The starting design was a 91-residue helical minibinder that laid its first helix across the target, a bacterial DUF488 domain-containing protein. All structures and binding outcomes described here were computed rather than measured.

Target sequence: MIKTKRIYDPPSPDDGERLLVMRLWPRGVRKDAIDRWEKELGPSTELLRAYRAGQIDWAEFARRYRAEMREKPELLAELAKRAARGTVTLLCGCEEESKCHRGLLKAMVEGLPPAEPA

Starting binder sequence: DEDDEDFEIYESWLYELIDEIEFVTYDLRRRRISRREAYRRLRELLDELRELNREFRRKYRRSNDRERRRIRRRIRRSIRALERILRRLLQ

Here is the predicted structure of the unmutated complex.
């Protein structure tokens, strides 16, 4: 299954495999807090800066982030395979899942068809 | 290898700190935060930059690699720049 959590919230045994889905390593996070760093599943730094600077709103950020992930279908498929085998927790620094790419990524992966040949 | 993966983490940490400093100063200039709050946040970022500097130097002290030297210099410059900003905020 796929879970989402803010990287700064305490780790739990229930997190399973902890995947950091950010292009840049977040401040104050030790290497041993993360099982895998999935940089390419994070929004581009240009996109994130545009959103943080108020140049685009959440709706536009979400559309662009989904477009970025659609260019990497193999990464989404791999994440789906991991989630089928156990619990995976997607980590990023945003305070709210509803306004963070970790929630968008979870929804995209859960919206994929069941595993099919190729 | 392990050393290259660690270098990427440190480089990323530096870039994140630089980006955060820029957003704090931007918010201050637009009056989105007070001078007191900006000082507090920038002070914390300076402490993180200094920790990054210590860890990076410990790990790569003996490295002659160009990228590692470039990042080492950039960390030091960032620390000095942030120290100047903090001194100005006390005035």
């Amino acid at each position: 299954m796929i879970k989402t959590k803010r990287i700064y919230d305490p780790p739990s045994p229930d997190d399973g495999e902890r995947l950091l889905v950010m292009r840049l390593w977040p401040r104050g996070v030790r290497k041993d807090a993360i099982d895998r760093w999935e940089k390419e599943l994070g929004p581009s730094t240009e996109l994130l800066r545009a959103y943080r600077a108020g140049q685009i709103d959440w709706a536009e950020f979400a559309r662009r982030y989904r477009a970025e992930m659609r260019e990497k279908p193999e990464l989404l498929a791999e994440l789906a395979k991991r989630a089928a085998r156990g619990t995976v927790t997607l980590l990023c620094g945003c305070e709210e899942e509803s306004k963070c790419h970790r929630g968008l990524l979870k929804a995209m992966v859960e919206g994929l068809p069941p595993a099919e040949p190729a | 290898d392990e050393d290259d993966e660690d270098f990427e983490i440190y480089e990323s940490w530096l870039y994140e700190l630089i980006d955060e400093i820029e957003f704090v100063t931007y918010d201050l200039r637009r009056r989105r935060i007070s001078r007191r709050e900006a000082y507090r946040r920038l002070r914390e970022l300076l402490d993180e930059l200094r920790e990054l500097n210590r860890e990076f130097r410990r790990k790569y002290r003996r490295s002659n690699d160009r990228e590692r030297r470039r990042i080492r210099r950039r960390i030091r410059r960032s620390i000095r720049a942030l120290e100047r900003i903090l001194r100005r905020l006390l005035q």

Early in that helix, binder E5, D6 and E8 formed salt bridges with target K31 or K39, while I9, S12 and Y15 covered a hydrophobic patch made of target L24, W25 and W37. Farther along, binder D19, E20 and E22 paired with target R49 or R52, and F23 rested against target R52 and A53. The first and second helices both touched target R27.

As a result of I9F and D19G, the first candidate's predicted affinity decreased. I9 had nestled among target W25, K31 and W37, and D19 had paired with target R49. No reliable pose emerged, but phenylalanine may have crowded the patch, or glycine may have loosened the helix.

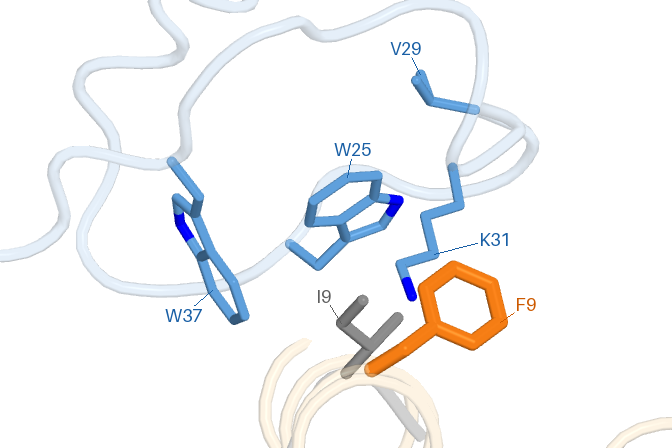
I9F beside target W25, K31 and W37, with the old side chain gray, the new one orange and target residues blue. Only one of the repeated predictions is pictured each time, with dashes for its possible hydrogen bonds; some don't hold up in repeat predictions, and the text doesn't count them.

The binder was next changed by S12V, Y15M and E48W, and predicted binding suffered. S12 had hydrogen-bonded to the backbone of target W25, while Y15 and E48 had touched target L24 and R27, respectively. Valine lacks serine's hydroxyl, a plausible cost, although the candidate could not be placed with confidence.

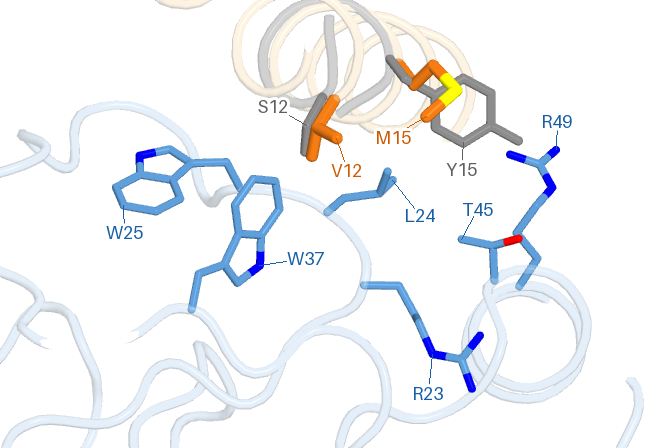
S12V and Y15M, overlaid on the earlier pose, near target L24, W25 and W37.

With W13H, Y15I and E16D swapped in, the design became a stronger predicted binder and the current lead. H13 lay against target R27, which tryptophan had only grazed, and I15 kept the contact with target L24. The shorter D16 formed a salt bridge with target R27. Better engagement of that arginine may have outweighed a lost bridge between binder E22 and target R49.

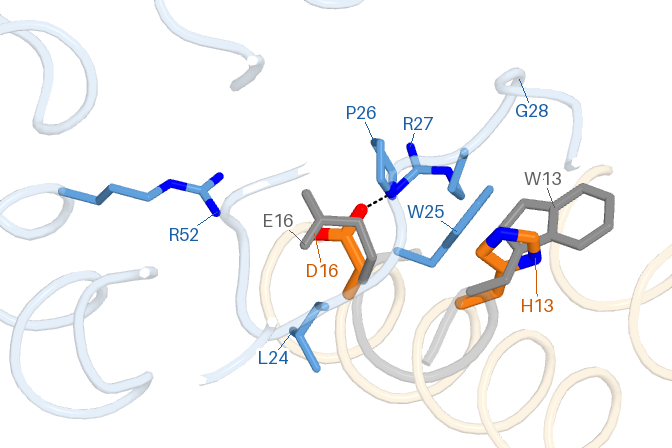
E16D and W13H near target W25, R27 and R52.

All told, the L17W, D19L and L45A candidate was predicted to bind about as well as the current lead, which was kept. W17 touched target R27 as leucine had, L19 gave up the salt bridge to target R49, and position 45 made no lasting contact either way. Binder E22 regained target R49, perhaps offsetting losses that included the hold of binder H13 and E48 on target R27.

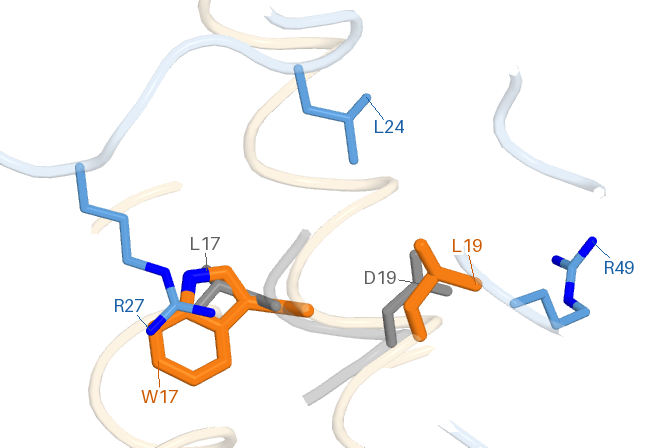
D19L and L17W near target L24, R27 and R49.

For E2D and E8F, the computed change in binding was a decrease. E2 had paired with target K31, and E8 had leaned on target W37 while bridging to K39. The new pose was uncertain, so shorter reach at position 2 and an uncharged ring at position 8 both remained possible causes.

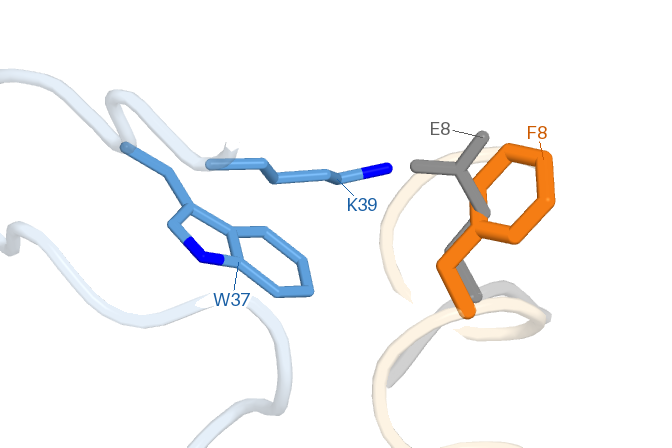
E8F beside target W37 and K39.

The E8D and D27Q candidate was predicted to associate about as readily as the current lead and was not retained. Aspartate preserved the contacts with target W37 and K39, suggesting that a shorter acid sufficed. Neither residue at position 27 engaged the target steadily.

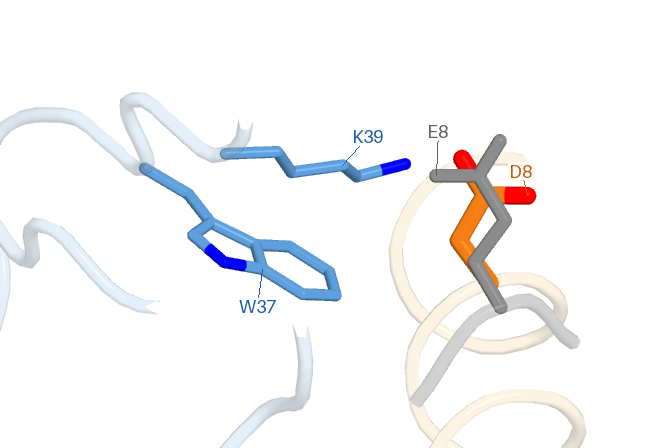
E8D beside target W37 and K39.

As a result of D6L and F23R, modelled affinity fell. Binder positions 6 and 2 both lost their salt bridges to target K31. Where F23 had covered target R49, R52 and A53, arginine put a positive charge near R52. Lost attraction and new repulsion could each have contributed.

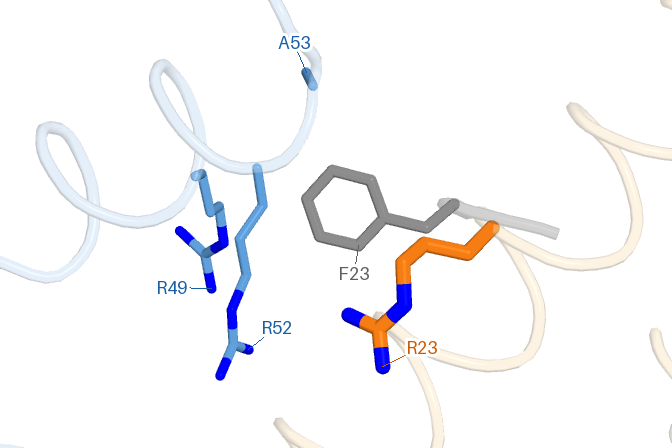
F23R near target R49, R52 and A53.

The binder was then given S12R and L17K, and a large predicted impairment followed, with no dependable pose. S12 had fitted against target L24 and W25, bonding to the latter's backbone, where arginine was probably too large. L17 had touched target R27, an unfavorable neighbor for a positively charged lysine.

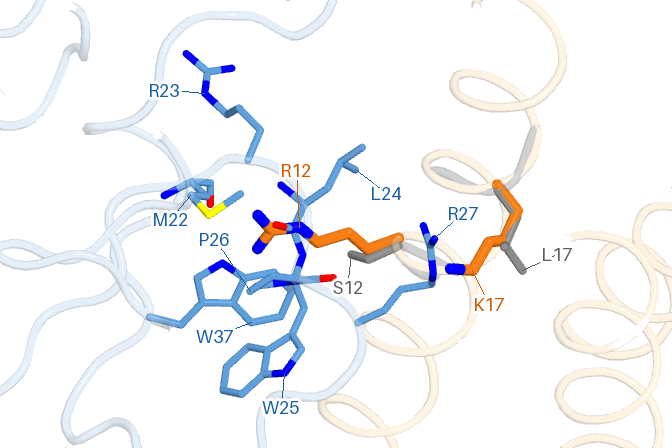
S12R and L17K, overlaid on the earlier pose, near target L24, W25 and R27.

Swapping in D6S and E8Y left a far weaker predicted binder that could not be positioned reliably. The two acids had paired with target K31 and K39, so neutralizing both plausibly released this end of the helix. The bulk of tyrosine beside target W37 may have added to the cost.

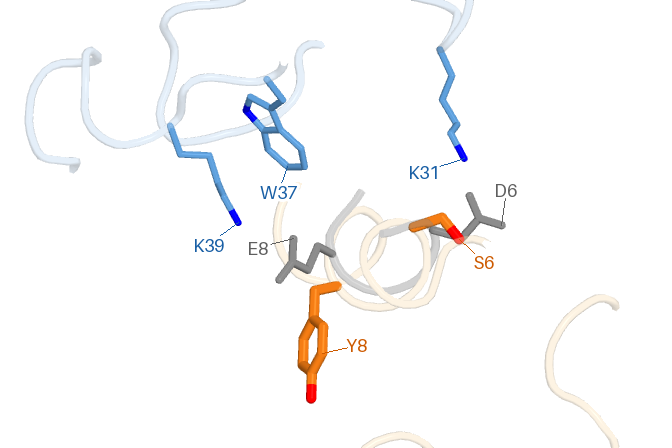
E8Y and D6S, overlaid on the earlier pose, near target K31, W37 and K39.

Overall, the S12R and L17V candidate was expected to bind much more weakly, and its pose was unresolved. This time the residue replacing L17 beside target R27 was uncharged. That pointed toward the loss of the small, hydrogen-bonding S12 as the shared problem, although S12R was never tried alone.

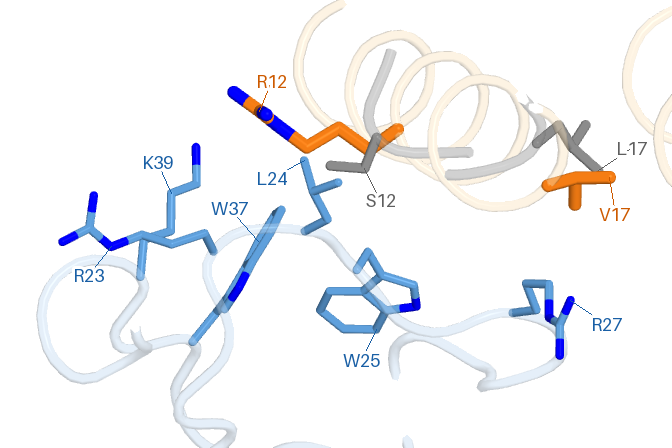
S12R and L17V near target L24, W25, R27 and W37.

The predicted effect of E20L and L45Q was a decrease in binding. Position 20 only brushed target R27 and R52 before and after, and position 45 had no stable partner. The contacts did not explain the result.

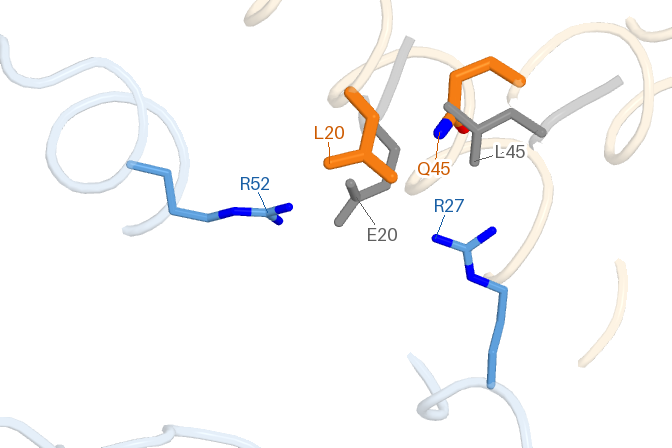
E20L and L45Q with target R27 and R52.

A candidate carrying I9Q, S12L and R30L was predicted to associate far less readily than the current lead. I9 and S12 had both met target W25, whereas R30 had scarcely reached target A53. No trustworthy pose was found, but added polarity at position 9 and added bulk at position 12 probably suited the hydrophobic patch poorly.

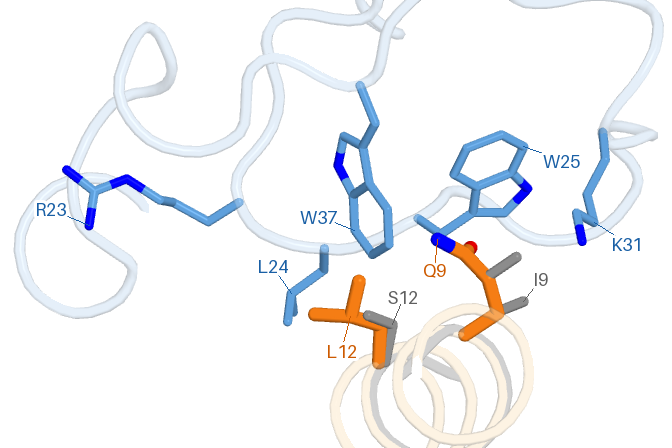
S12L and I9Q, overlaid on the earlier pose, near target L24, W25, K31 and W37.

As a result of D19L, F23A and L82A, predicted affinity rose sharply, and this candidate became the current lead. L19 traded a salt bridge for packing against target T45, R49 and R52, a reminder that arginine offers a hydrocarbon stem as well as a charge. A23 still touched target R52, while A82, in the third helix, had no steady target partner.

Binder D16 exchanged its bridge to target R27 for contact with target L24 and a backbone hydrogen bond with R52, and binder E22 regained target R49. Because D19L had brought no net gain in a candidate that kept F23, removing the ring may have let the helix settle differently, though no edit was isolated.

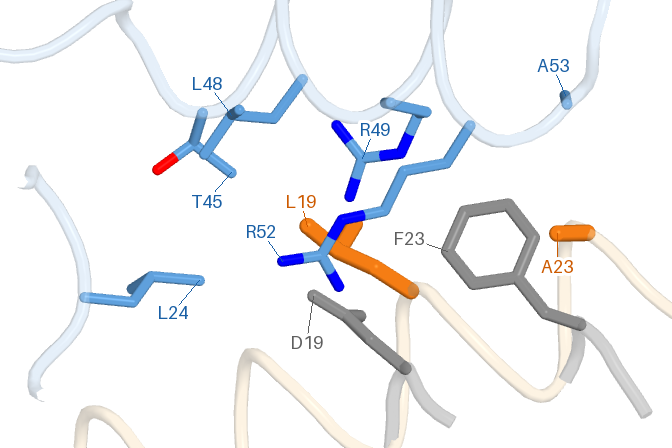
D19L and F23A near target T45, R49, R52 and A53.

The new lead was changed by I15Q and R32D, and predicted binding declined. Q15 kept target L24 and added T45, but D32 lost the hydrogen bond from the binder's loop to the backbone of target G54. That loss, or a polar amide against leucine, may have outweighed the restored bridge from binder D16 to target R27.

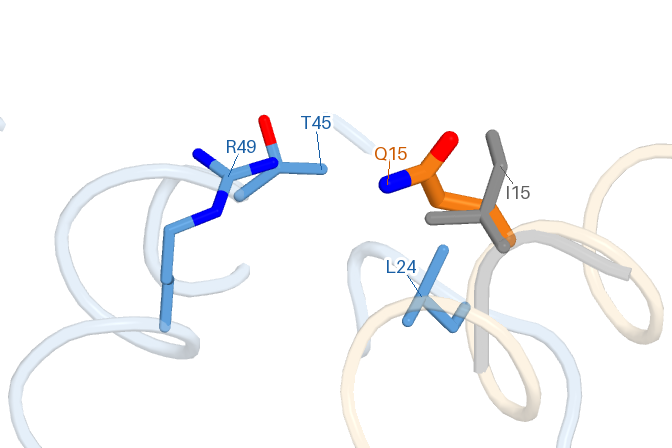
I15Q near target L24, T45 and R49.

With E5L and D27Q swapped in, the design ended up a stronger predicted binder and took over as the current lead. L5 gave up a salt bridge to target K31 but lay against both that lysine and target W37, extending the nonpolar cover. Q27 hydrogen-bonded to the backbone of target R52. It had made no such bond in the earlier D27Q candidate, so the intervening edits may have brought it within reach.

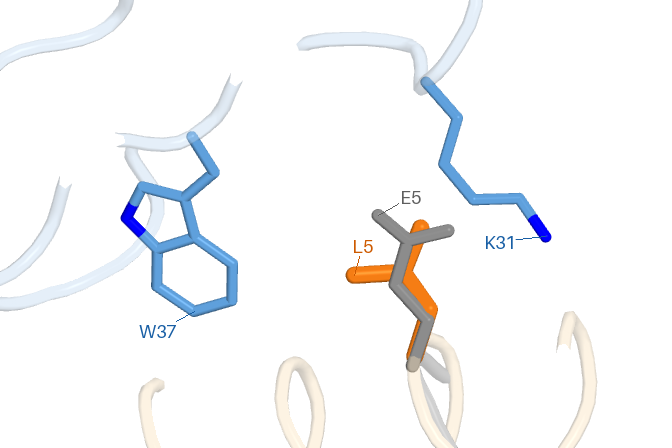
E5L beside target K31 and W37.

On balance, the L5V, E8V and L17D candidate was modelled as binding much like the current lead, which stayed. V5 lost target W37, and V8 kept W37 but lost target K39. D17 gained a salt bridge with target R27, possibly compensating for these losses and for the broken pairing of binder E20 with target R52.

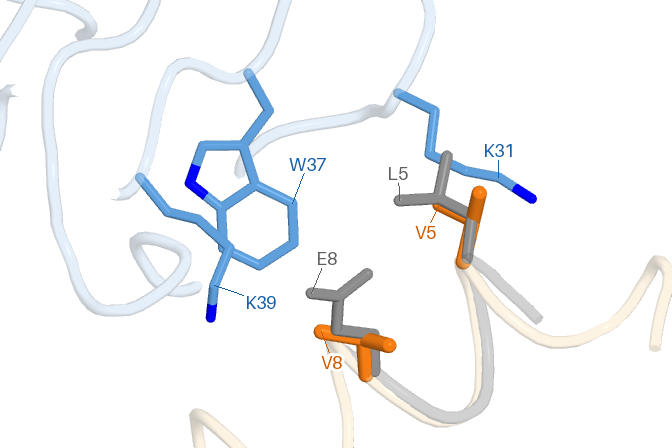
E8V and L5V near target K31, W37 and K39.

For I9V, H13Y and L19T, the computed change was a large decrease in binding. V9 kept target W25 but lost K31, and neighboring binder L5 came away from target K31 and W37. Y13 lacked histidine's hydrogen bond to the target W25 backbone, while T19 replaced packing against target R49 and R52 with a hydrogen bond to R52. Thinner nonpolar contact in both regions was a likely contributor.

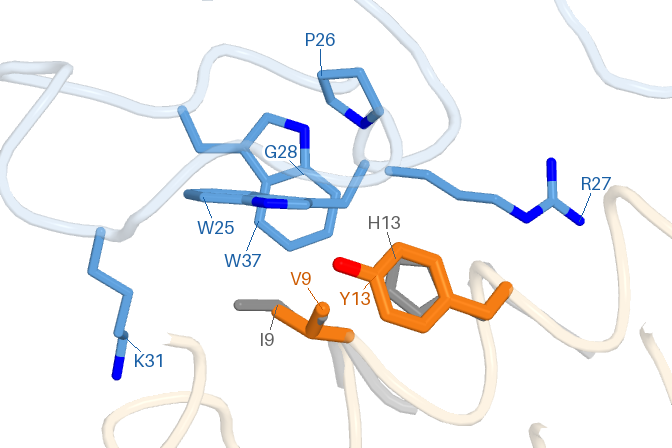
H13Y and I9V near target W25, R27, K31 and W37.

The best design overall was therefore the lead completed by E5L and D27Q, which also carried W13H, Y15I, E16D, D19L, F23A and L82A. It was predicted to bind far better than the starting design, through a confidently modelled interface.

Final binder sequence: DEDDLDFEIYESHLIDLILEIEAVTYQLRRRRISRREAYRRLRELLDELRELNREFRRKYRRSNDRERRRIRRRIRRSIRAAERILRRLLQ

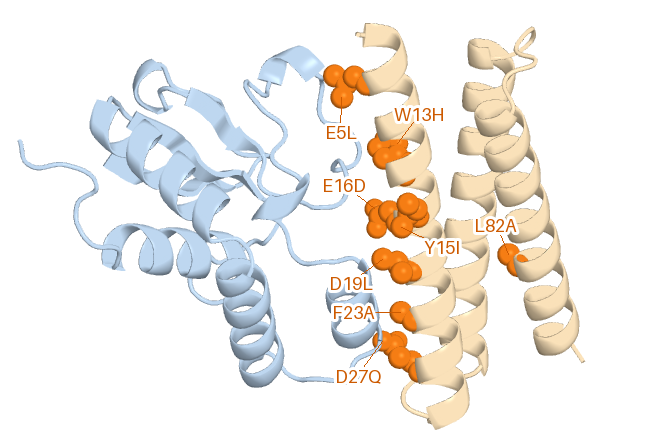
The final complex, with the target pale blue, the binder pale orange and side chains that differ from the start as orange spheres.

Against this target, the predictions favored a first helix with compact nonpolar contacts bordered by acids. Binder L5, I9 and I15 covered the region of target L24, W25, K31 and W37, while a small S12 and a polar H13 hydrogen-bonded to the W25 backbone. Near target R49 and R52, the preferred combination was leucine at binder position 19 with alanine at 23, followed by Q27 and R32 bonding to the target backbone. Acids at binder positions 2, 6, 8, 16, 20, 22 and 48 met the target's lysines and arginines, although position 8 also tolerated valine in one combination.

The predictions disfavored candidates that enlarged binder S12, replaced I9, put an aromatic ring at position 8, removed the acid at 6 or 20, or added positive charge beside target R27 or R52. Since every candidate combined edits, these preferences remained inferences, best supported where several candidates agreed.